# Antibody variants against a cupin

The binder, an antibody Fv, covers a cupin surface made of several strands, their neighbouring loops and a helical stretch. This surface mixes hydrophobic side chains with acidic, basic and other polar groups.

Target sequence: MSKSLASKSFTNPDVLKEPDKTHSASVDLGVATATKLVLQPGWKWSECVKPLVGGHSCQAAHVGVVIQGSMTVAHDDGSEITVHAGDAYTFAPGHDGWVNGDIEFIGYEVTVSAKNFGAWSTANT

Starting design: VH: QVQLVQSGAEVKKPGASVKVSCKASGYTFTKYEINWMRQAPGQGLEWMGWIDPKNGSTKYADKFQGRVTFTLDTSISTAYMELSRLRSDDTAVYYCARTGDFGNELAYWGQGTLVTVSS VL: DVVMTQSPLSLPVTLGQPASISCRSSQSLQDIFGATTLHWYLQKPGQSPQLLIYKLSNRASGVPDRFSGSGSGTDFTLKISRVEAEDVGVYYCMQDLNLSATFGQGTKLEIK

Backbone model:
Amino acid sequence: MSKSLASKSFTNPDVLKEPDKTHSASVDLGVATATKLVLQPGWKWSECVKPLVGGHSCQAAHVGVVIQGSMTVAHDDGSEITVHAGDAYTFAPGHDGWVNGDIEFIGYEVTVSAKNFGAWSTANT
Amino acid sequence: QVQLVQSGAEVKKPGASVKVSCKASGYTFTKYEINWMRQAPGQGLEWMGWIDPKNGSTKYADKFQGRVTFTLDTSISTAYMELSRLRSDDTAVYYCARTGDFGNELAYWGQGTLVTVSS
Amino acid sequence: DVVMTQSPLSLPVTLGQPASISCRSSQSLQDIFGATTLHWYLQKPGQSPQLLIYKLSNRASGVPDRFSGSGSGTDFTLKISRVEAEDVGVYYCMQDLNLSATFGQGTKLEIK
């Protein structure tokens, strides 16, 4: 049952996953999962994550913000963007991404887990 | 070989508690989450939640929140599930399972523990 | 909660014939890593469930190649190319998006 108000610290995550060059700390907030990503220089999804999950490209939809560093994302449709500290972003399914330069990438993403995210009370019906 | 061995069958009266153990072997216990499921007679599988042995974090399915507690004894590589205020409809086979190498799929299952709740 | 809906709930099949089981989710199942968090399990009579297919289409160790998983969006399918007697049991789909899990209702496969 979702609470009206919830908070958790990423320093004590509910789930920690660390594929190559990856620190992914996730907290369960009920109607949403929040994840802190710390990606080392040289990180690339097709090299560090794809061997574990398979597929041609990452099929996740991402919504997030960049706190530190820079990442370039290339979509299967041929488009490409680069995001920097202070940016918000969305990445449509069908992409690869990589950290630029020698600075760790730090970002936060939120994934909505309930279809009624904007209507807390209906999750109990 | 990864192996999960659960405690034996239990018979309980309504209002009591039951504690089922799940002893893991063949891998580093603190590396993988343990999930708990149950299956009432003739019914489907029902997820109850997980515990992460690395940090003790837990998630409980809403239906069981407030009645179920997951604990660990890492010194003997054992996970526990305790269900309190038992009702007759808690009669089920209870399973523990370990996740796969990467991800949360349930790759290795215990043999199951029948808990019967009757007056 | 993500709702998982299986069909059919009962599946009588002639030996050697193909079988197909459908699973539908109430939302997309891709996690932050790009994996489709949809898995299939078989519970043979009198046994614990066993993992068949994980992350949409990957066969678990020891699972014959007559089993395959596929899908996109919210619609997923488990196929058995030629049903054998040992395939009898109840098949479950499961999702694990957002640190929680939900099973489908189960599909009982029987030899007719």

Residues are numbered sequentially along each chain, not by an antibody convention. All structures and outcomes here are computed rather than measured. Each candidate is compared with the template, the best design so far, which is initially the starting design.

1. Heavy-chain K59S is predicted to render the binder less potent at binding the target. In CDR-H2, Lys59 lies against target Asp28 and forms a salt bridge with it. The serine cannot be placed reliably, but a short, neutral side chain would give up that charge pairing. Lysine stays.

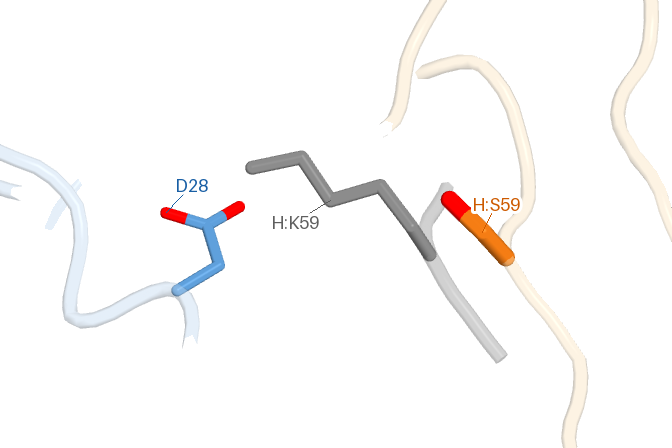
Heavy-chain K59S beside target Asp28, with the old side chain in gray, the new one in orange and the target in blue. These views use one predicted model apiece and draw its polar contacts as dashes; a bond that most other predictions lack is treated as absent in the text.

2. Carrying heavy-chain T99S, the binder forms a modelled interaction that roughly matches the template's. Neither side chain at this CDR-H3 position keeps steady contact with the target. Light-chain Asn98 loses its contact with target Ser113 at no evident cost, and the swap is not kept.

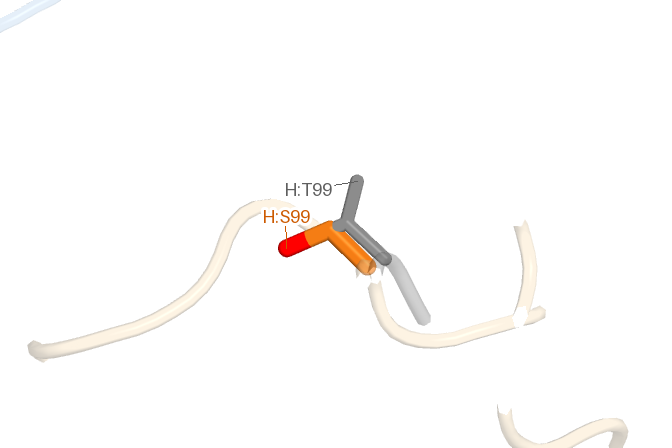
Heavy-chain T99S, with no target residue near enough to draw.

3. The light-chain D31E mutant is expected to bind far less avidly than the template. Asp31, in CDR-L1, only grazes target Ala60, and the variant's pose is uncertain. Glutamate keeps the charge and adds one methylene group; the contacts do not explain so large a penalty. Aspartate stays.

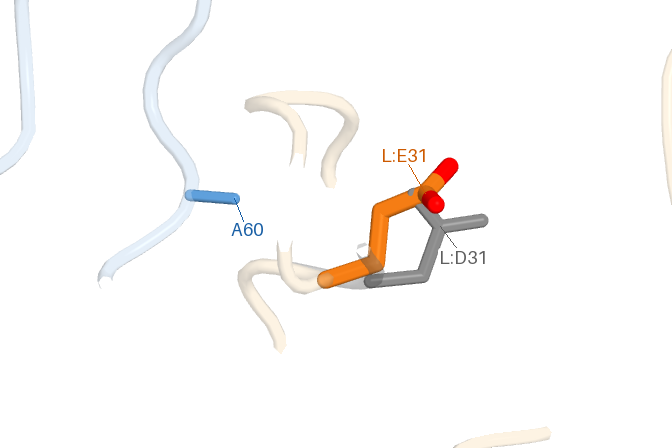
Light-chain D31E near target Ala60, with the variant laid onto the template's pose.

4. Light-chain L99Q appears highly detrimental to predicted binding. Leu99, in CDR-L3, rests against target Val15, Asp28 and Thr33, all on strands. Glutamine yields no dependable model, but its polar amide probably makes a poor substitute for leucine's hydrophobic tip against this patch. The swap is dropped.

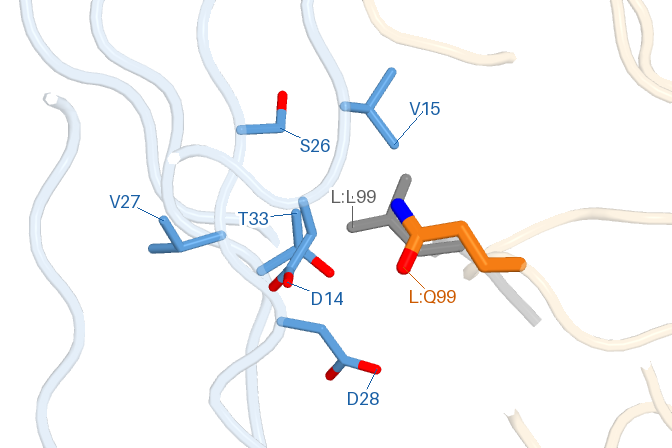
Light-chain L99Q among target Asp14, Val15, Ser26, Val27, Asp28 and Thr33.

5. The binder bearing heavy-chain F102H is computed to engage the target less tightly than the template does. From CDR-H3, Phe102 contacts target Lys17 and Pro19 along with the helical Leu52 and Val53. Histidine's placement is unresolved, though its smaller, more polar ring plausibly suits these mostly nonpolar neighbours less well. Phenylalanine stays.

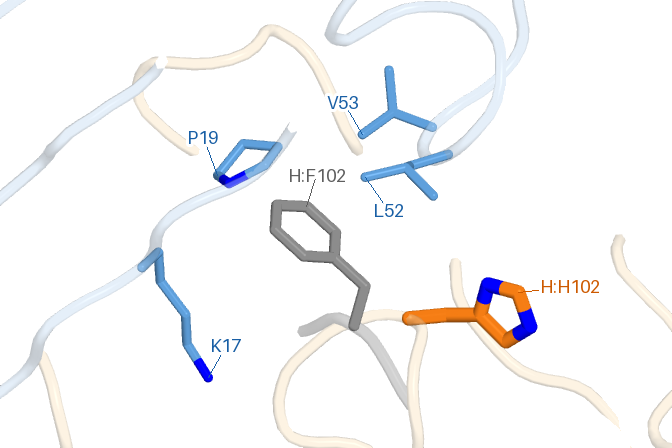
Heavy-chain F102H with target Lys17, Pro19, Leu52 and Val53.

6. Heavy-chain N55D renders the binder far less potent in predicted binding. Asn55, in CDR-H2, hydrogen-bonds to the backbone of target Pro13. The variant has no trustworthy pose, but aspartate lacks the amide donor and would bring negative charge near target Asp14. Either could contribute, and the swap is discarded.

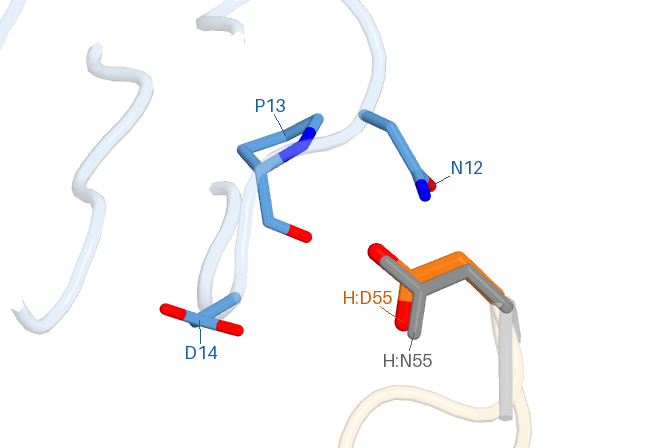
Heavy-chain N55D near target Asn12, Pro13 and Asp14, with the variant laid onto the template's pose.

7. Carrying heavy-chain K54A, the binder forms an interaction predicted to be about as strong as the template's. Lys54, in CDR-H2, merely brushes target Leu16, so little seems lost when alanine makes no lasting contact. Heavy-chain Ser57 gains a hydrogen bond to target Asp14 without a clear net benefit. The template is unchanged.

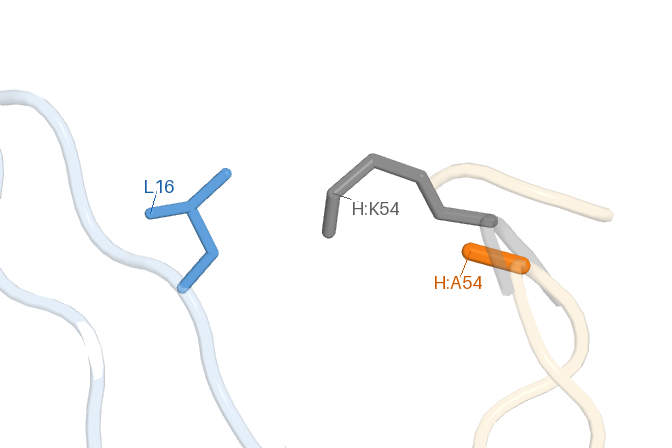
Heavy-chain K54A beside target Leu16.

8. The heavy-chain F102S mutant should, by prediction, bind far less avidly than the template. The swap removes the ring that spans target Lys17, Pro19, Leu52 and Val53. Serine's position is uncertain, but it is probably too small and polar to cover that surface, and it is not adopted.

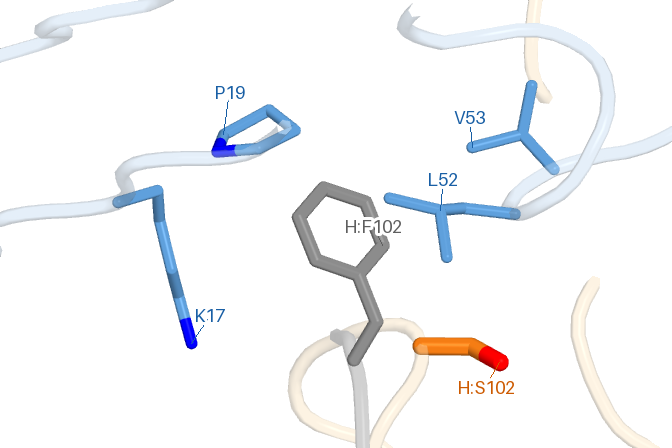
Heavy-chain F102S with target Lys17, Pro19, Leu52 and Val53, the variant laid onto the template's pose.

9. Light-chain I32N appears detrimental to computed binding. Ile32, in CDR-L1, sits against the target strand residues Thr35, Leu37 and Glu109. The asparagine variant does not settle into a reliable pose; losing hydrophobic contact, particularly with Leu37, is a likely cost. Isoleucine stays.

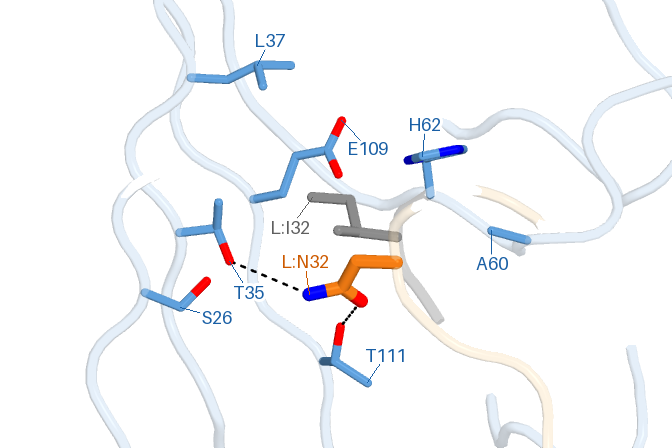
Light-chain I32N amid target residues including Thr35, Leu37, His62 and Glu109.

10. The binder bearing heavy-chain E33R is predicted to engage the target less tightly than the template does. Glu33, in CDR-H1, lightly touches target Val15 and Lys17. Arginine cannot be positioned with confidence, but its length may crowd the site and its charge may repel that lysine. The swap is set aside.

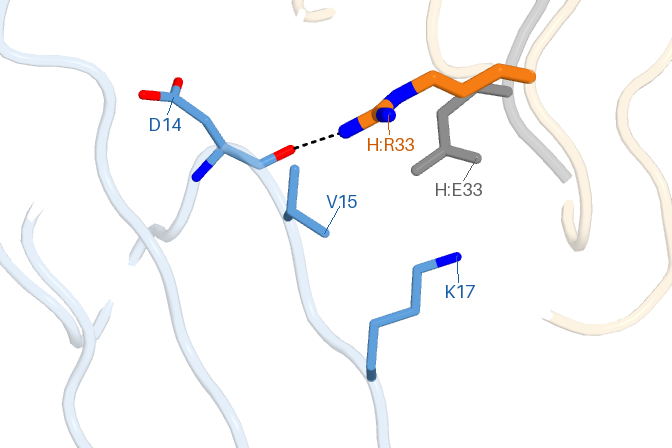
Heavy-chain E33R near target Asp14, Val15 and Lys17.

11. Heavy-chain D52N is predicted to render the binder far more potent at binding the target. In CDR-H2, Asp52 scarcely reaches target Asp14, whereas Asn52 hydrogen-bonds to its backbone. Nearby, heavy-chain Asn55 gains packing and a hydrogen bond with target Asn12, and heavy-chain Ser57 gains a hydrogen bond to target Asp14. Replacing a carboxylate with an amide probably relieves charge repulsion while supplying a donor. This candidate becomes the template.

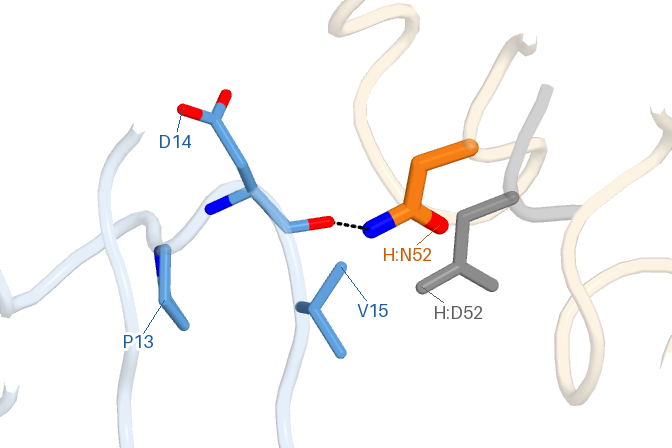
Heavy-chain D52N beside target Pro13, Asp14 and Val15.

12. Carrying heavy-chain F102S on top of D52N, the binder forms a modelled interaction weaker than the new template's. Ser102 makes no steady contact in place of the ring's packing against target Lys17, Pro19, Leu52 and Val53. Light-chain Phe33 picks up a contact with target Thr22, apparently too little to compensate. Phenylalanine again stays.

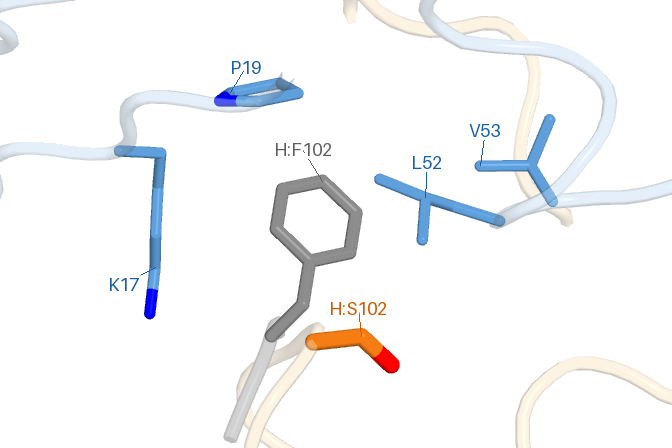
Heavy-chain F102S with target Lys17, Pro19, Leu52 and Val53.

13. The heavy-chain E33H mutant is expected to bind more avidly than the template. Glu33 only skims target Asp14, Val15 and Lys17, while His33 hydrogen-bonds to the Asp14 backbone and leans on Val15. Heavy-chain Phe102 also gains a backbone hydrogen bond to target Lys17. Unlike arginine, histidine is compact and usually neutral, which may let it offer a donor without crowding or repulsion. E33H joins D52N in the template.

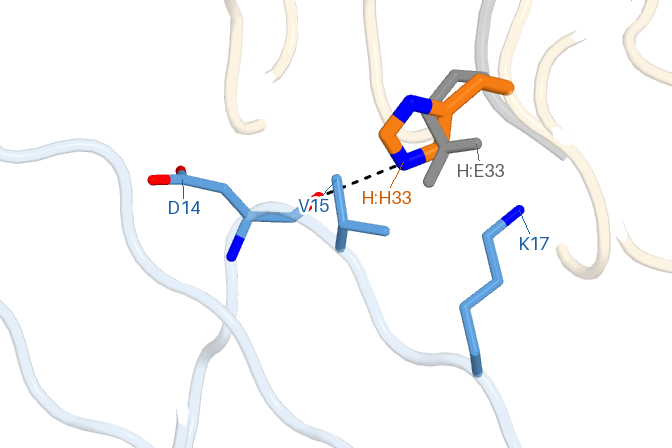
Heavy-chain E33H near target Asp14, Val15 and Lys17.

14. Heavy-chain G103E appears detrimental to predicted binding. Gly103, in CDR-H3, makes a backbone hydrogen bond to target Lys17; glutamate has only glancing contact with Lys17 and Val53. Light-chain Lys55 gains a hydrogen bond to the target Leu52 backbone, but heavy-chain His33 loses its packing against target Val15, as does light-chain Asn98 against target Ser113. The added side chain may shift how the loops sit. Glycine stays.

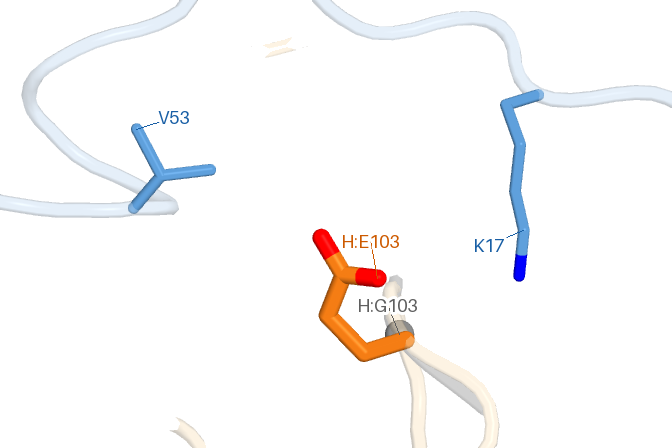
Heavy-chain G103E with target Lys17 and Val53.

15. The binder bearing heavy-chain F102Y is computed to engage the target less tightly than the template does. Tyrosine lies against target Lys17 and Leu52 but gives up Pro19, Val53 and the backbone hydrogen bond to Lys17. Heavy-chain Gly103 also loses its bond to that lysine, and heavy-chain His33 its packing against target Val15, although light-chain Phe33 gains contact with target Thr22. The extra hydroxyl seems hard to accommodate, and the swap is dropped.

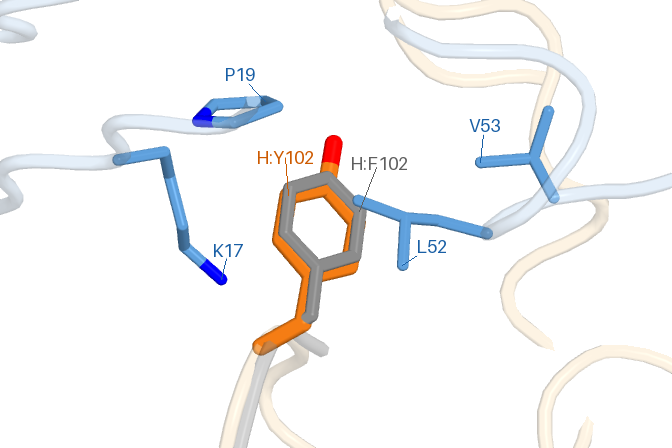
Heavy-chain F102Y with target Lys17, Pro19, Leu52 and Val53.

16. Heavy-chain S57T leaves the binder's predicted potency about the same. Both side chains at this CDR-H2 position hydrogen-bond to target Asp14, suggesting that the added methyl group is tolerated. Heavy-chain Phe102 gains packing against target Lys17 with no clear payoff, so the template stands.

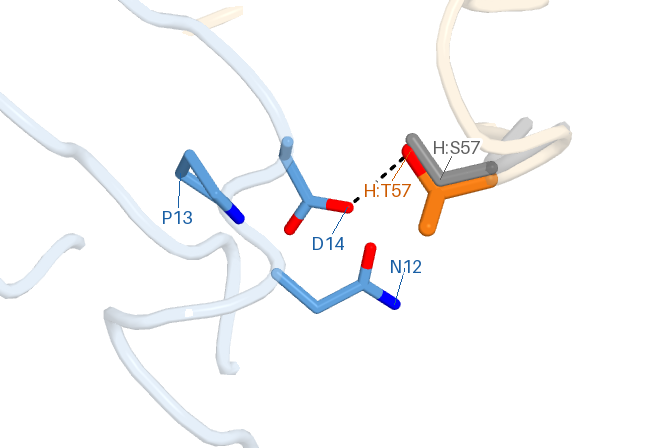
Heavy-chain S57T near target Asn12, Pro13 and Asp14.

The best design carries heavy-chain D52N+E33H. Its interface is modelled with confidence, and it is predicted to bind far better than the starting design.

Final design: VH: QVQLVQSGAEVKKPGASVKVSCKASGYTFTKYHINWMRQAPGQGLEWMGWINPKNGSTKYADKFQGRVTFTLDTSISTAYMELSRLRSDDTAVYYCARTGDFGNELAYWGQGTLVTVSS VL: DVVMTQSPLSLPVTLGQPASISCRSSQSLQDIFGATTLHWYLQKPGQSPQLLIYKLSNRASGVPDRFSGSGSGTDFTLKISRVEAEDVGVYYCMQDLNLSATFGQGTKLEIK

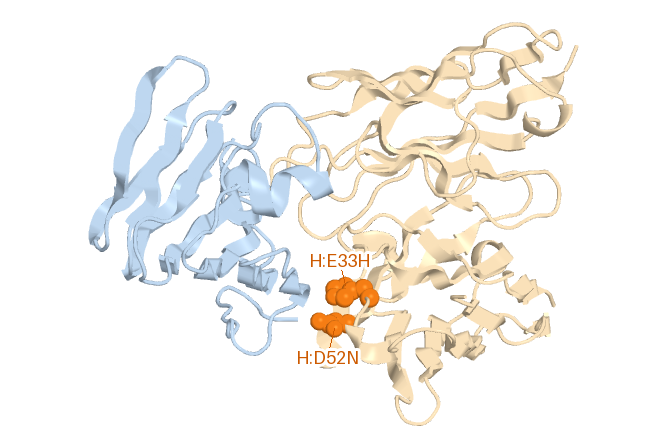
The final complex, with the target in pale blue, the binder in pale orange and the side chains that differ from the start as orange spheres.

Along target Asn12 to Val15, the predictions favor compact, neutral hydrogen-bond donors on the heavy chain: histidine at 33, asparagine at 52 and 55, and serine or threonine at 57. Acidic residues fare worse at 33, 52 and 55, as does arginine at 33. Positive charge does suit heavy-chain 59, where lysine pairs with target Asp28.

The predictions also favor hydrophobic side chains at three anchors: heavy-chain Phe102 against target Pro19, Leu52 and Val53, light-chain Ile32 against target Leu37, and light-chain Leu99 against target Val15. Heavy-chain Trp50 and light-chain Phe33 contact the target too, but no candidate tests them. The swaps tried at heavy-chain 54 and 99 matter little. On these predictions, the things to avoid are more polar replacements at the anchors, even tyrosine for phenylalanine, and glutamate in place of heavy-chain Gly103 or light-chain Asp31.